# Nanobody mutations against nucleoside diphosphate kinase regulator

The target was the nucleoside diphosphate kinase regulator from Alphaproteobacteria.

Target sequence: MSPENNPIPSKDEPPVFFDADHAARLQDLAFAVSERIPEISDRILREIERATVVPAGSLPAHVVSIGSSVTYRDNALDRVQSVTLVMPADADIGAKRVSVLTPIGAALIGLSEGAEISWATRGGEVRWLTVLEVTPAA

Starting nanobody, numbered sequentially along the chain: QVKLEESGGGLVQAGGSLRLSCAASGSISSFDVVGWFRQAPGKEREFVADIISKNDRTYYADSVKGRFTIYRDNYKNTVYLQMNSLKPEDTAVYYCNAYSAPKQESYWGQGTQVTVSS

A model of the two together, with the target as the first chain:
């Protein structure tokens, strides 16, 4: 076995996993908006490039996907948040439905329970989160 | 202000066809994604189909694949949903949605009723 055990990245690049259909859809969307929201688009494309892509319908239940309810800790604030990750049209901040095309949504997609990752707020502040619990779409 | 207007709904027998239209007060192609959602009484609104403006890539809910086709016509400034082989379970109010990535905003039309009778 090779001594390099991908995907074991630095502490701020945990392994990510995508359903093949969702990866294709997100890649097309991120490419299409890349000139309009480059920071978010670039993050999504980089995550897909480094991801383990699994066959459609085979994504493990504890991996964040479109439709997942995610409980995570904002480590800077030491606060727990729960959101549902959705495509942009379904976003509703008041109902805690967060678009994948936002800084936090792009950071969460593809992560497993227990993962830690950094993300940049809209103001450019780097924050860290820890995924505590993932509930797949109903 | 952006306004979306749906049209083309109505009553149709099972197996029939309808074409829905979504027009915008501004340019429909200025939105990054335009799509259709539907809501039946007592149910949550659900995704039906969308189209990415830059490259015309289309995506469909499993329940409508092979029966529905989304497409756009830039000359008419309109996005269409061709609905074939309609079933009673397709009965719903159909809503157009247009998404602007830079604004992080979706805009919704008022909806058009589709009723499929047996």
């Amino acid at each position: 076995m090779s001594p390099e055990n991908n995907p074991i990245p630095s502490k701020d690049e945990p392994p990510v996993f995508f359903d093949a259909d969702h990866a294709a859809r997100l890649q097309d969307l991120a490419f299409a908006v890349s000139e309009r929201i480059p920071e978010i688009s670039d993050r999504i494309l980089r995550e897909i490039e480094r991801a383990t892509v699994v066959p459609a319908g085979s994504l493990p239940a504890h991996v964040v996907s479109i439709g997942s309810s995610v409980t995570y800790r904002d480590n800077a604030l030491d606060r727990v948040q729960s959101v549902t990750l959705v495509m942009p049209a379904d976003a509703d901040i008041g109902a805690k439905r967060v678009s994948v095309l936002t800084p936090i949504g792009a950071a969460l997609i593809g992560l497993s329970e227990g993962a830690e990752i950094s993300w940049a707020t809209r103001g450019g502040e780097v924050r860290w989160l820890t995924v505590l619990e993932v509930t797949p779409a109903a | 202000q952006v306004k979306l207007e749906e049209s083309g709904g109505g009553l149709v027998q099972a197996g029939g066809s309808l074409r829905l239209s979504c027009a915008a007060s501004g340019s429909i192609s200025s939105f990054d994604v335009v799509g259709w959602f539907r809501q039946a009484p007592g149910k949550e609104r659900e995704f039906v189909a969308d189209i990415i403006s830059k490259n015309d890539r289309t995506y469909y809910a499993d329940s409508v694949k092979g029966r529905f086709t989304i497409y756009r016509d830039n000359y008419k400034n309109t996005v269409y949903l061709q609905m074939n082989s309609l079933k009673p379970e397709d009965t719903a109010v159909y809503y157009c949605n247009a998404y602007s990535a830079p604004k992080q905003e979706s805009y919704w039309g008022q909806g058009t009723q589709v009723t499929v009778s047996s």

All structures and changes in binding described here were computed, not measured.

## D32N

In the binder's CDR1, D32 lay against target V33 and R36 and formed a salt bridge with the arginine. D32N came out far behind the starting design in the prediction, with no reliable binding pose. Asparagine keeps the size but drops the charge, so the salt bridge probably mattered.

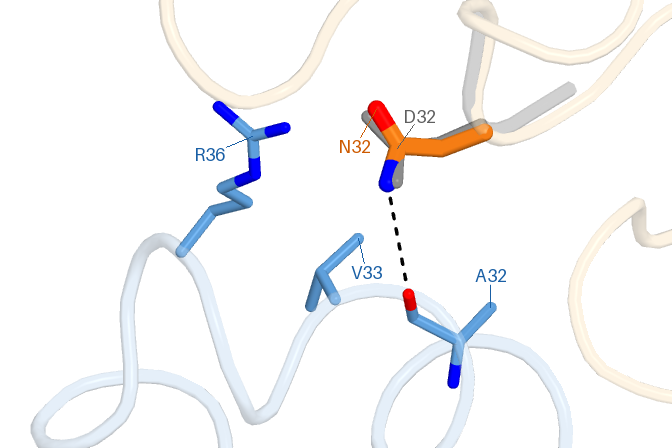
D32N beside target A32, V33 and R36, with the old side chain in gray, the new one in orange and target residues in blue. Dashes in these pictures mark polar contacts in a single prediction; a bond that most other predictions lack is treated as absent in the text.

## Y59L

Y59, in CDR2, rested on target R25 and hydrogen-bonded to D28. With leucine there, the prediction put the variant far behind its parent, and no convincing complex emerged. The likely cost was losing both the flat ring and the hydroxyl.

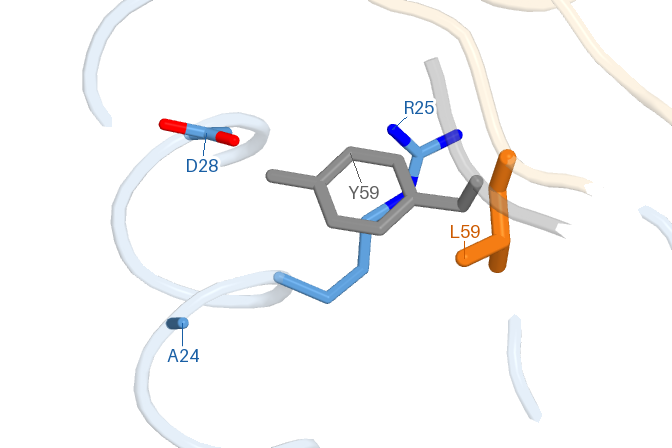
Y59L with target A24, R25 and D28.

## I52K and S106L

I52 in CDR2 contacted target D28 and L29, while S106 in CDR3 only grazed target P88 and A89. The double variant fell far behind in the prediction and could not be placed reliably. A charge beside L29 may have been unfavorable, but the mutations were not separated.

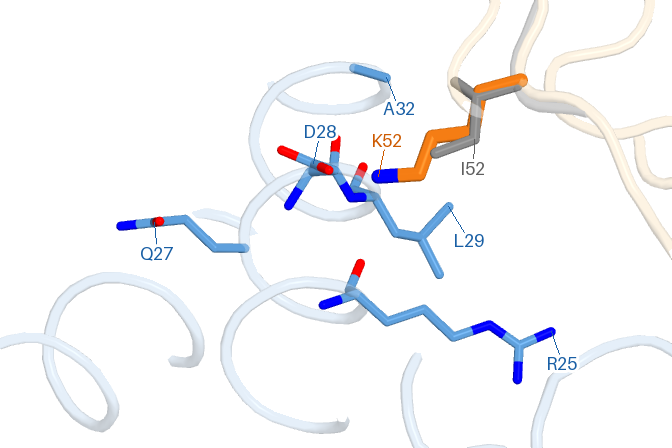
I52K overlaid on the parent's pose, near target R25, D28, L29 and A32.

## Q104F

Q104, in CDR3, made a hydrogen bond to the backbone of target L101. Phenylalanine left the variant far behind in the prediction, its pose uncertain. The ring cannot make that bond and may also have been too bulky.

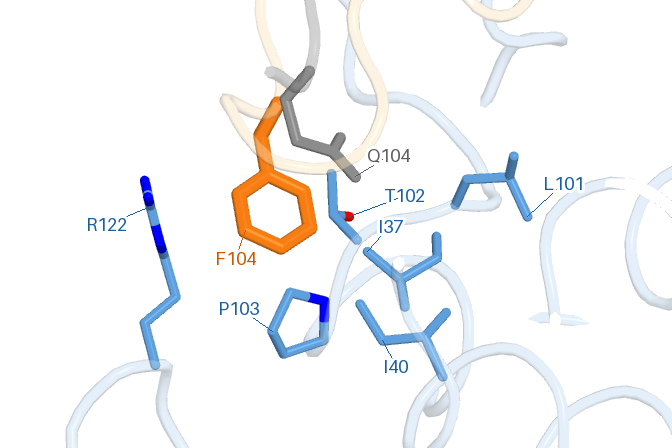
Q104F among target I37, L101, T102, P103 and R122.

## Y99V and P102L

In CDR3, Y99 sat against target P88 and L101, and P102 against target R36. This pair came out far behind in the prediction, without a dependable pose. Either valine's shorter reach or a looser loop without proline could have been responsible.

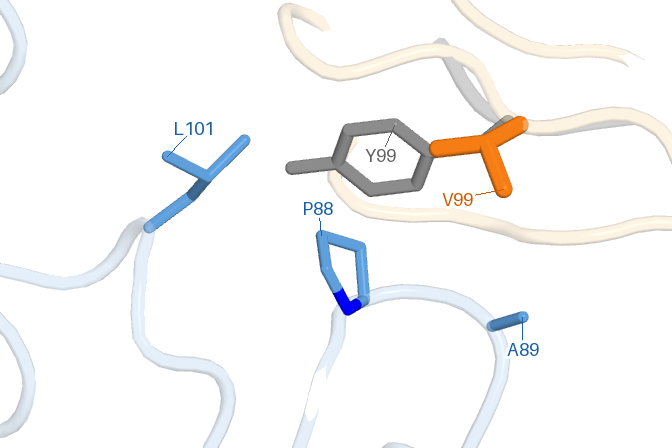
Y99V with target P88, A89 and L101.

## K54G

K54, in CDR2, leaned on target A32. The glycine variant came out behind its parent in the prediction. It hardly reached A32, although binder N55 gained a hydrogen bond to the backbone of target D28. That bond apparently did not offset the lost packing or added flexibility.

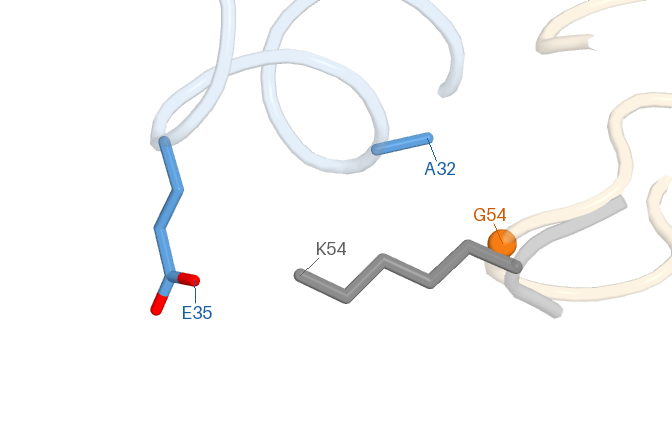
K54G near target A32 and E35.

## R57K

R57, also in CDR2, touched target D28 and formed a salt bridge with it. R57K finished about level in the prediction and was not carried forward. Lysine preserved both interactions, which probably explains the tie.

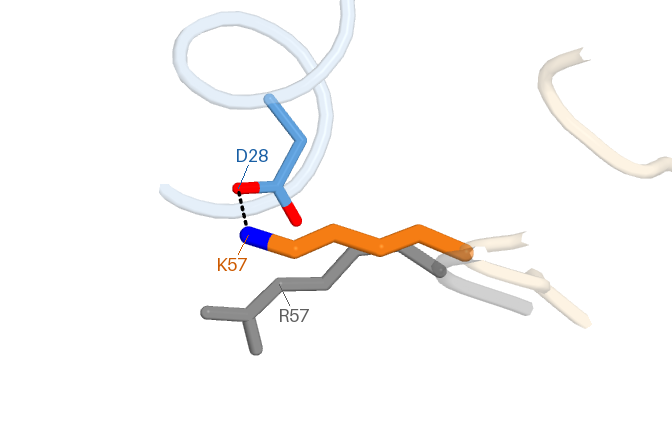
R57K beside target D28.

## K54M

Methionine next replaced K54, the binder's contact with target A32. The prediction showed essentially no change, and the parent was retained. M54 still lay against A32. Together with K54G, this suggested that a long side chain mattered more here than a charge.

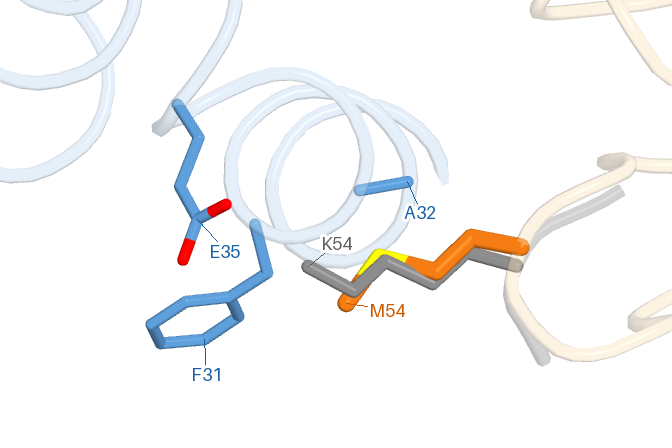
K54M with target F31, A32 and E35.

## D50L

D50, in CDR2, formed a salt bridge with target R25. The leucine variant trailed far behind in the prediction, and no trustworthy pose was found. A hydrocarbon side chain would presumably leave the arginine without its charged partner.

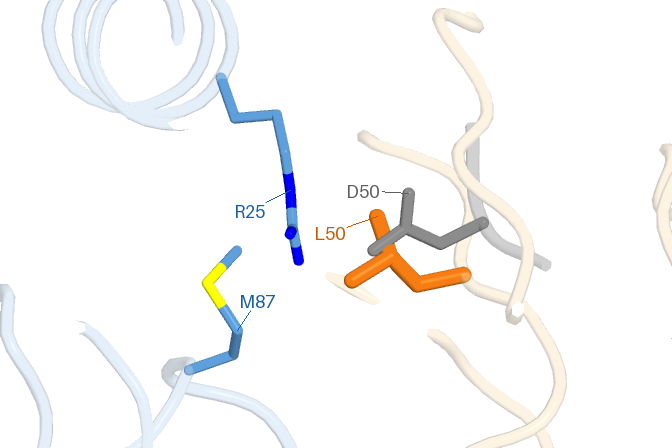
D50L near target R25 and M87.

## I52L and S100T

I52 lay against target D28 and L29, and S100 in CDR3 just brushed target R36. Together, these mutations came out ahead in the prediction, and the variant became the new parent.

L52 kept the isoleucine's contacts and also reached target A32, while T100 remained marginal to R36. Binder K54 gained contact with target F31 and binder A101 with R36, whereas framework F37 lost target D90. Leucine's different branching may have fitted the helix better, but neither mutation was tested alone.

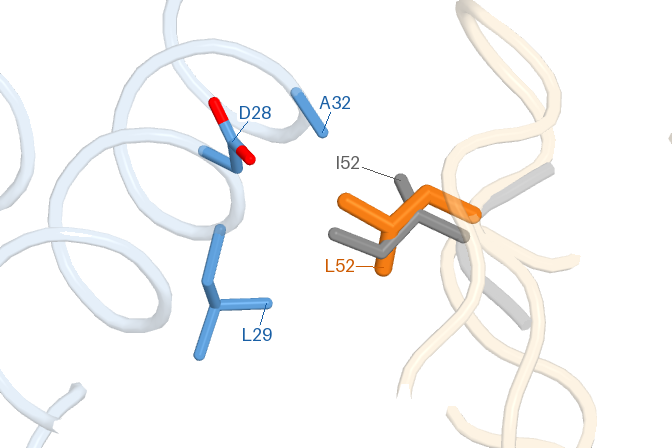
I52L against target D28, L29 and A32.

## Y99N

In the new parent, Y99 still contacted target P88 and L101. Y99N came out far behind in the prediction and gave no credible pose. This isolated mutation suggested that a small polar group could not replace the ring on that nonpolar patch.

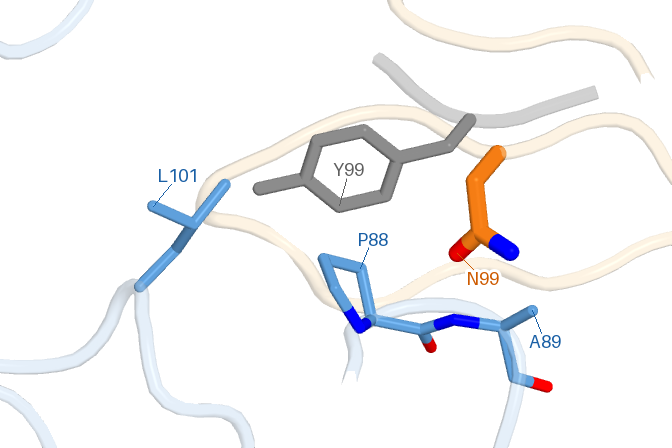
Y99N with target P88, A89 and L101.

## A101Y

The binder's A101, in CDR3, nestled against target V33, R36 and I37. Tyrosine put the variant far behind in the prediction, with the complex left uncertain. A space suited to a methyl group probably could not hold a ring.

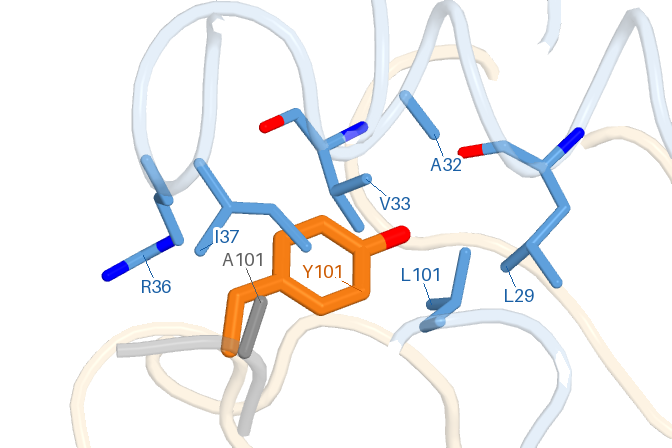
A101Y superimposed on the parent's pose, among target L29, V33, R36, I37 and L101.

## L52Y and Y99D

Binder L52 covered target D28, L29 and A32, and Y99 covered target P88 and L101. The prediction placed this variant far behind, with no reliable pose. Given Y99N, aspartate on the nonpolar patch could have been enough to explain this, so the effect of tyrosine at 52 remained unknown.

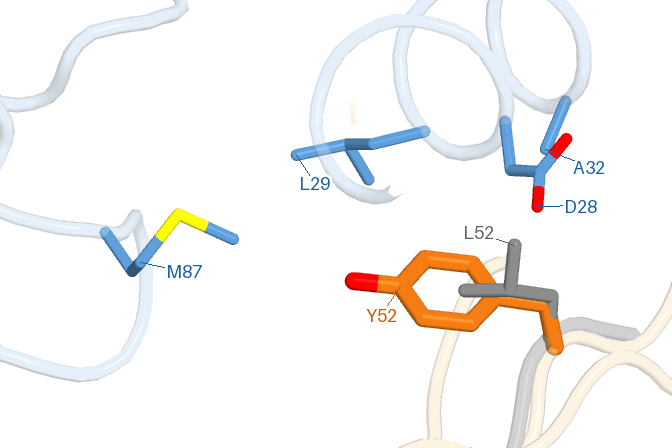
L52Y overlaid on the parent's pose, near target D28, L29, A32 and M87.

## P102D and S106M

In CDR3, P102 rested on target R36, and S106 lay at the fringe of target P88 and A89. The variant came out far behind in the prediction.

Yet D102 kept the R36 contact and added a salt bridge, M106 settled against P88 and A89, and binder F37 regained target D90. Binder K54 lost target F31, and binder A101 lost R36. These contacts did not readily explain so large a drop, though removing proline may have loosened the loop.

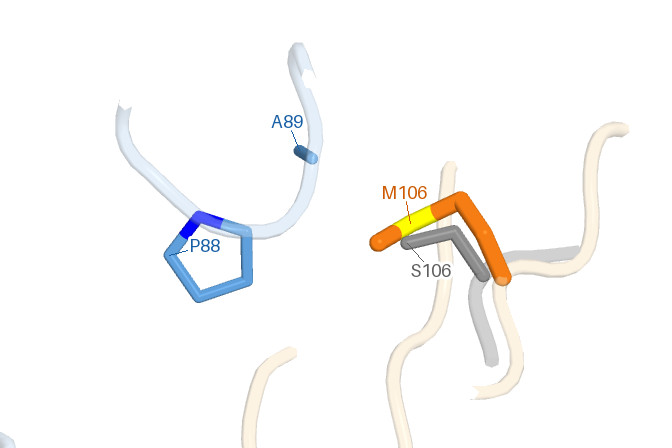
S106M beside target P88 and A89.

## D32A and Y99L

Binder D32 touched target V33 and paired with R36, while Y99 met target P88 and L101. Changing both left the variant far behind in the prediction and without a convincing pose. Losing the charge or the ring might have sufficed, as D32N and Y99N had suggested.

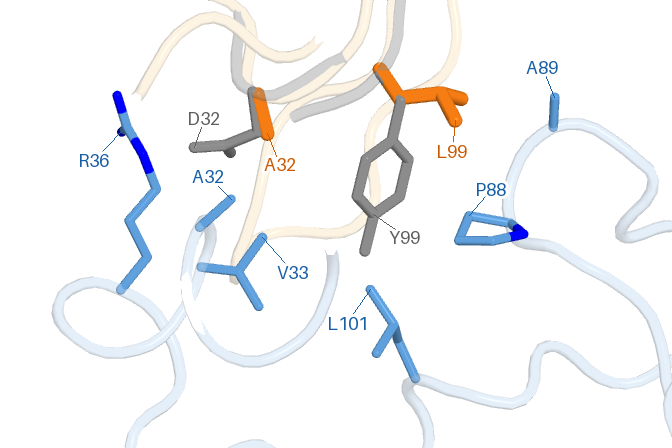
D32A and Y99L laid onto the parent's pose, with target V33, R36, P88 and L101.

## R57P

R57 in CDR2 still contacted target D28 and formed a salt bridge with it. The proline variant came out far ahead of its parent in the prediction and was kept.

P57 touched D28 without the salt bridge. New hydrogen bonds linked binder K54 to target S34, binder Y59 to the backbone of target A24, and binder T100 to target R36. Binder D32 and P102 no longer packed against R36, though D32 kept its salt bridge, and L52 lost target A32. Proline may have held CDR2 in a more favorable shape, which the flexible lysine of R57K would not have done.

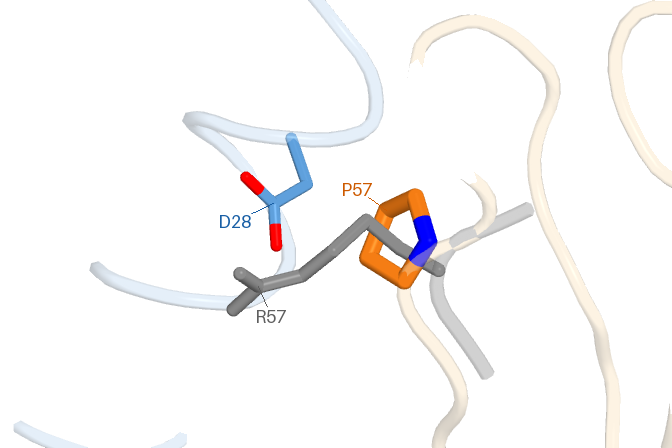
R57P beside target D28.

## The final design

The best design carried I52L, R57P and S100T. It came out far ahead of the start in the prediction, with a confidently modelled interface.

Final sequence: QVKLEESGGGLVQAGGSLRLSCAASGSISSFDVVGWFRQAPGKEREFVADILSKNDPTYYADSVKGRFTIYRDNYKNTVYLQMNSLKPEDTAVYYCNAYTAPKQESYWGQGTQVTVSS

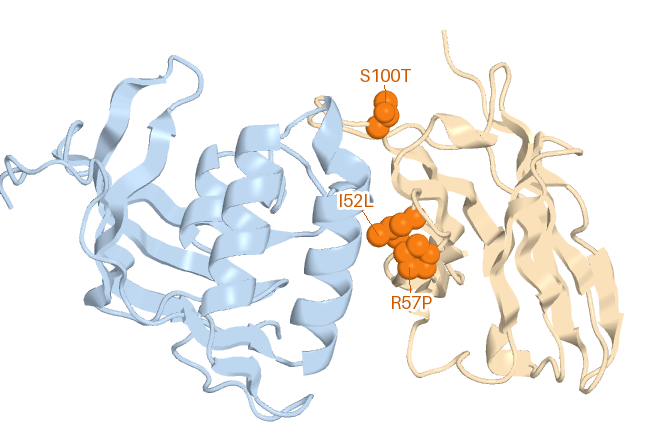
The final complex, with the target in pale blue, the binder in pale orange and the side chains that differ from the start as orange spheres.

## What the predictions favored

The predictions favored acidic binder residues facing two target arginines, with D32 opposite R36 and D50 opposite R25. They also favored tyrosine at 59, against target R25 and D28, and at 99, over target P88 and L101. Binder position 101 suited a small side chain next to target V33 and I37.

In CDR2, the preferred residues were a long side chain at 54 and proline at 57, where the salt bridge to target D28 was dispensable. Leucine at 52 and threonine at 100 were supported only as a pair.

The changes to avoid were neutralizing either aspartate, shrinking either tyrosine, glycine at 54, and the rings tried at 101 and 104. Both variants replacing binder P102 also fell far behind in the prediction, though each carried a second mutation, and the one that added a salt bridge showed that new contacts did not guarantee better predicted binding.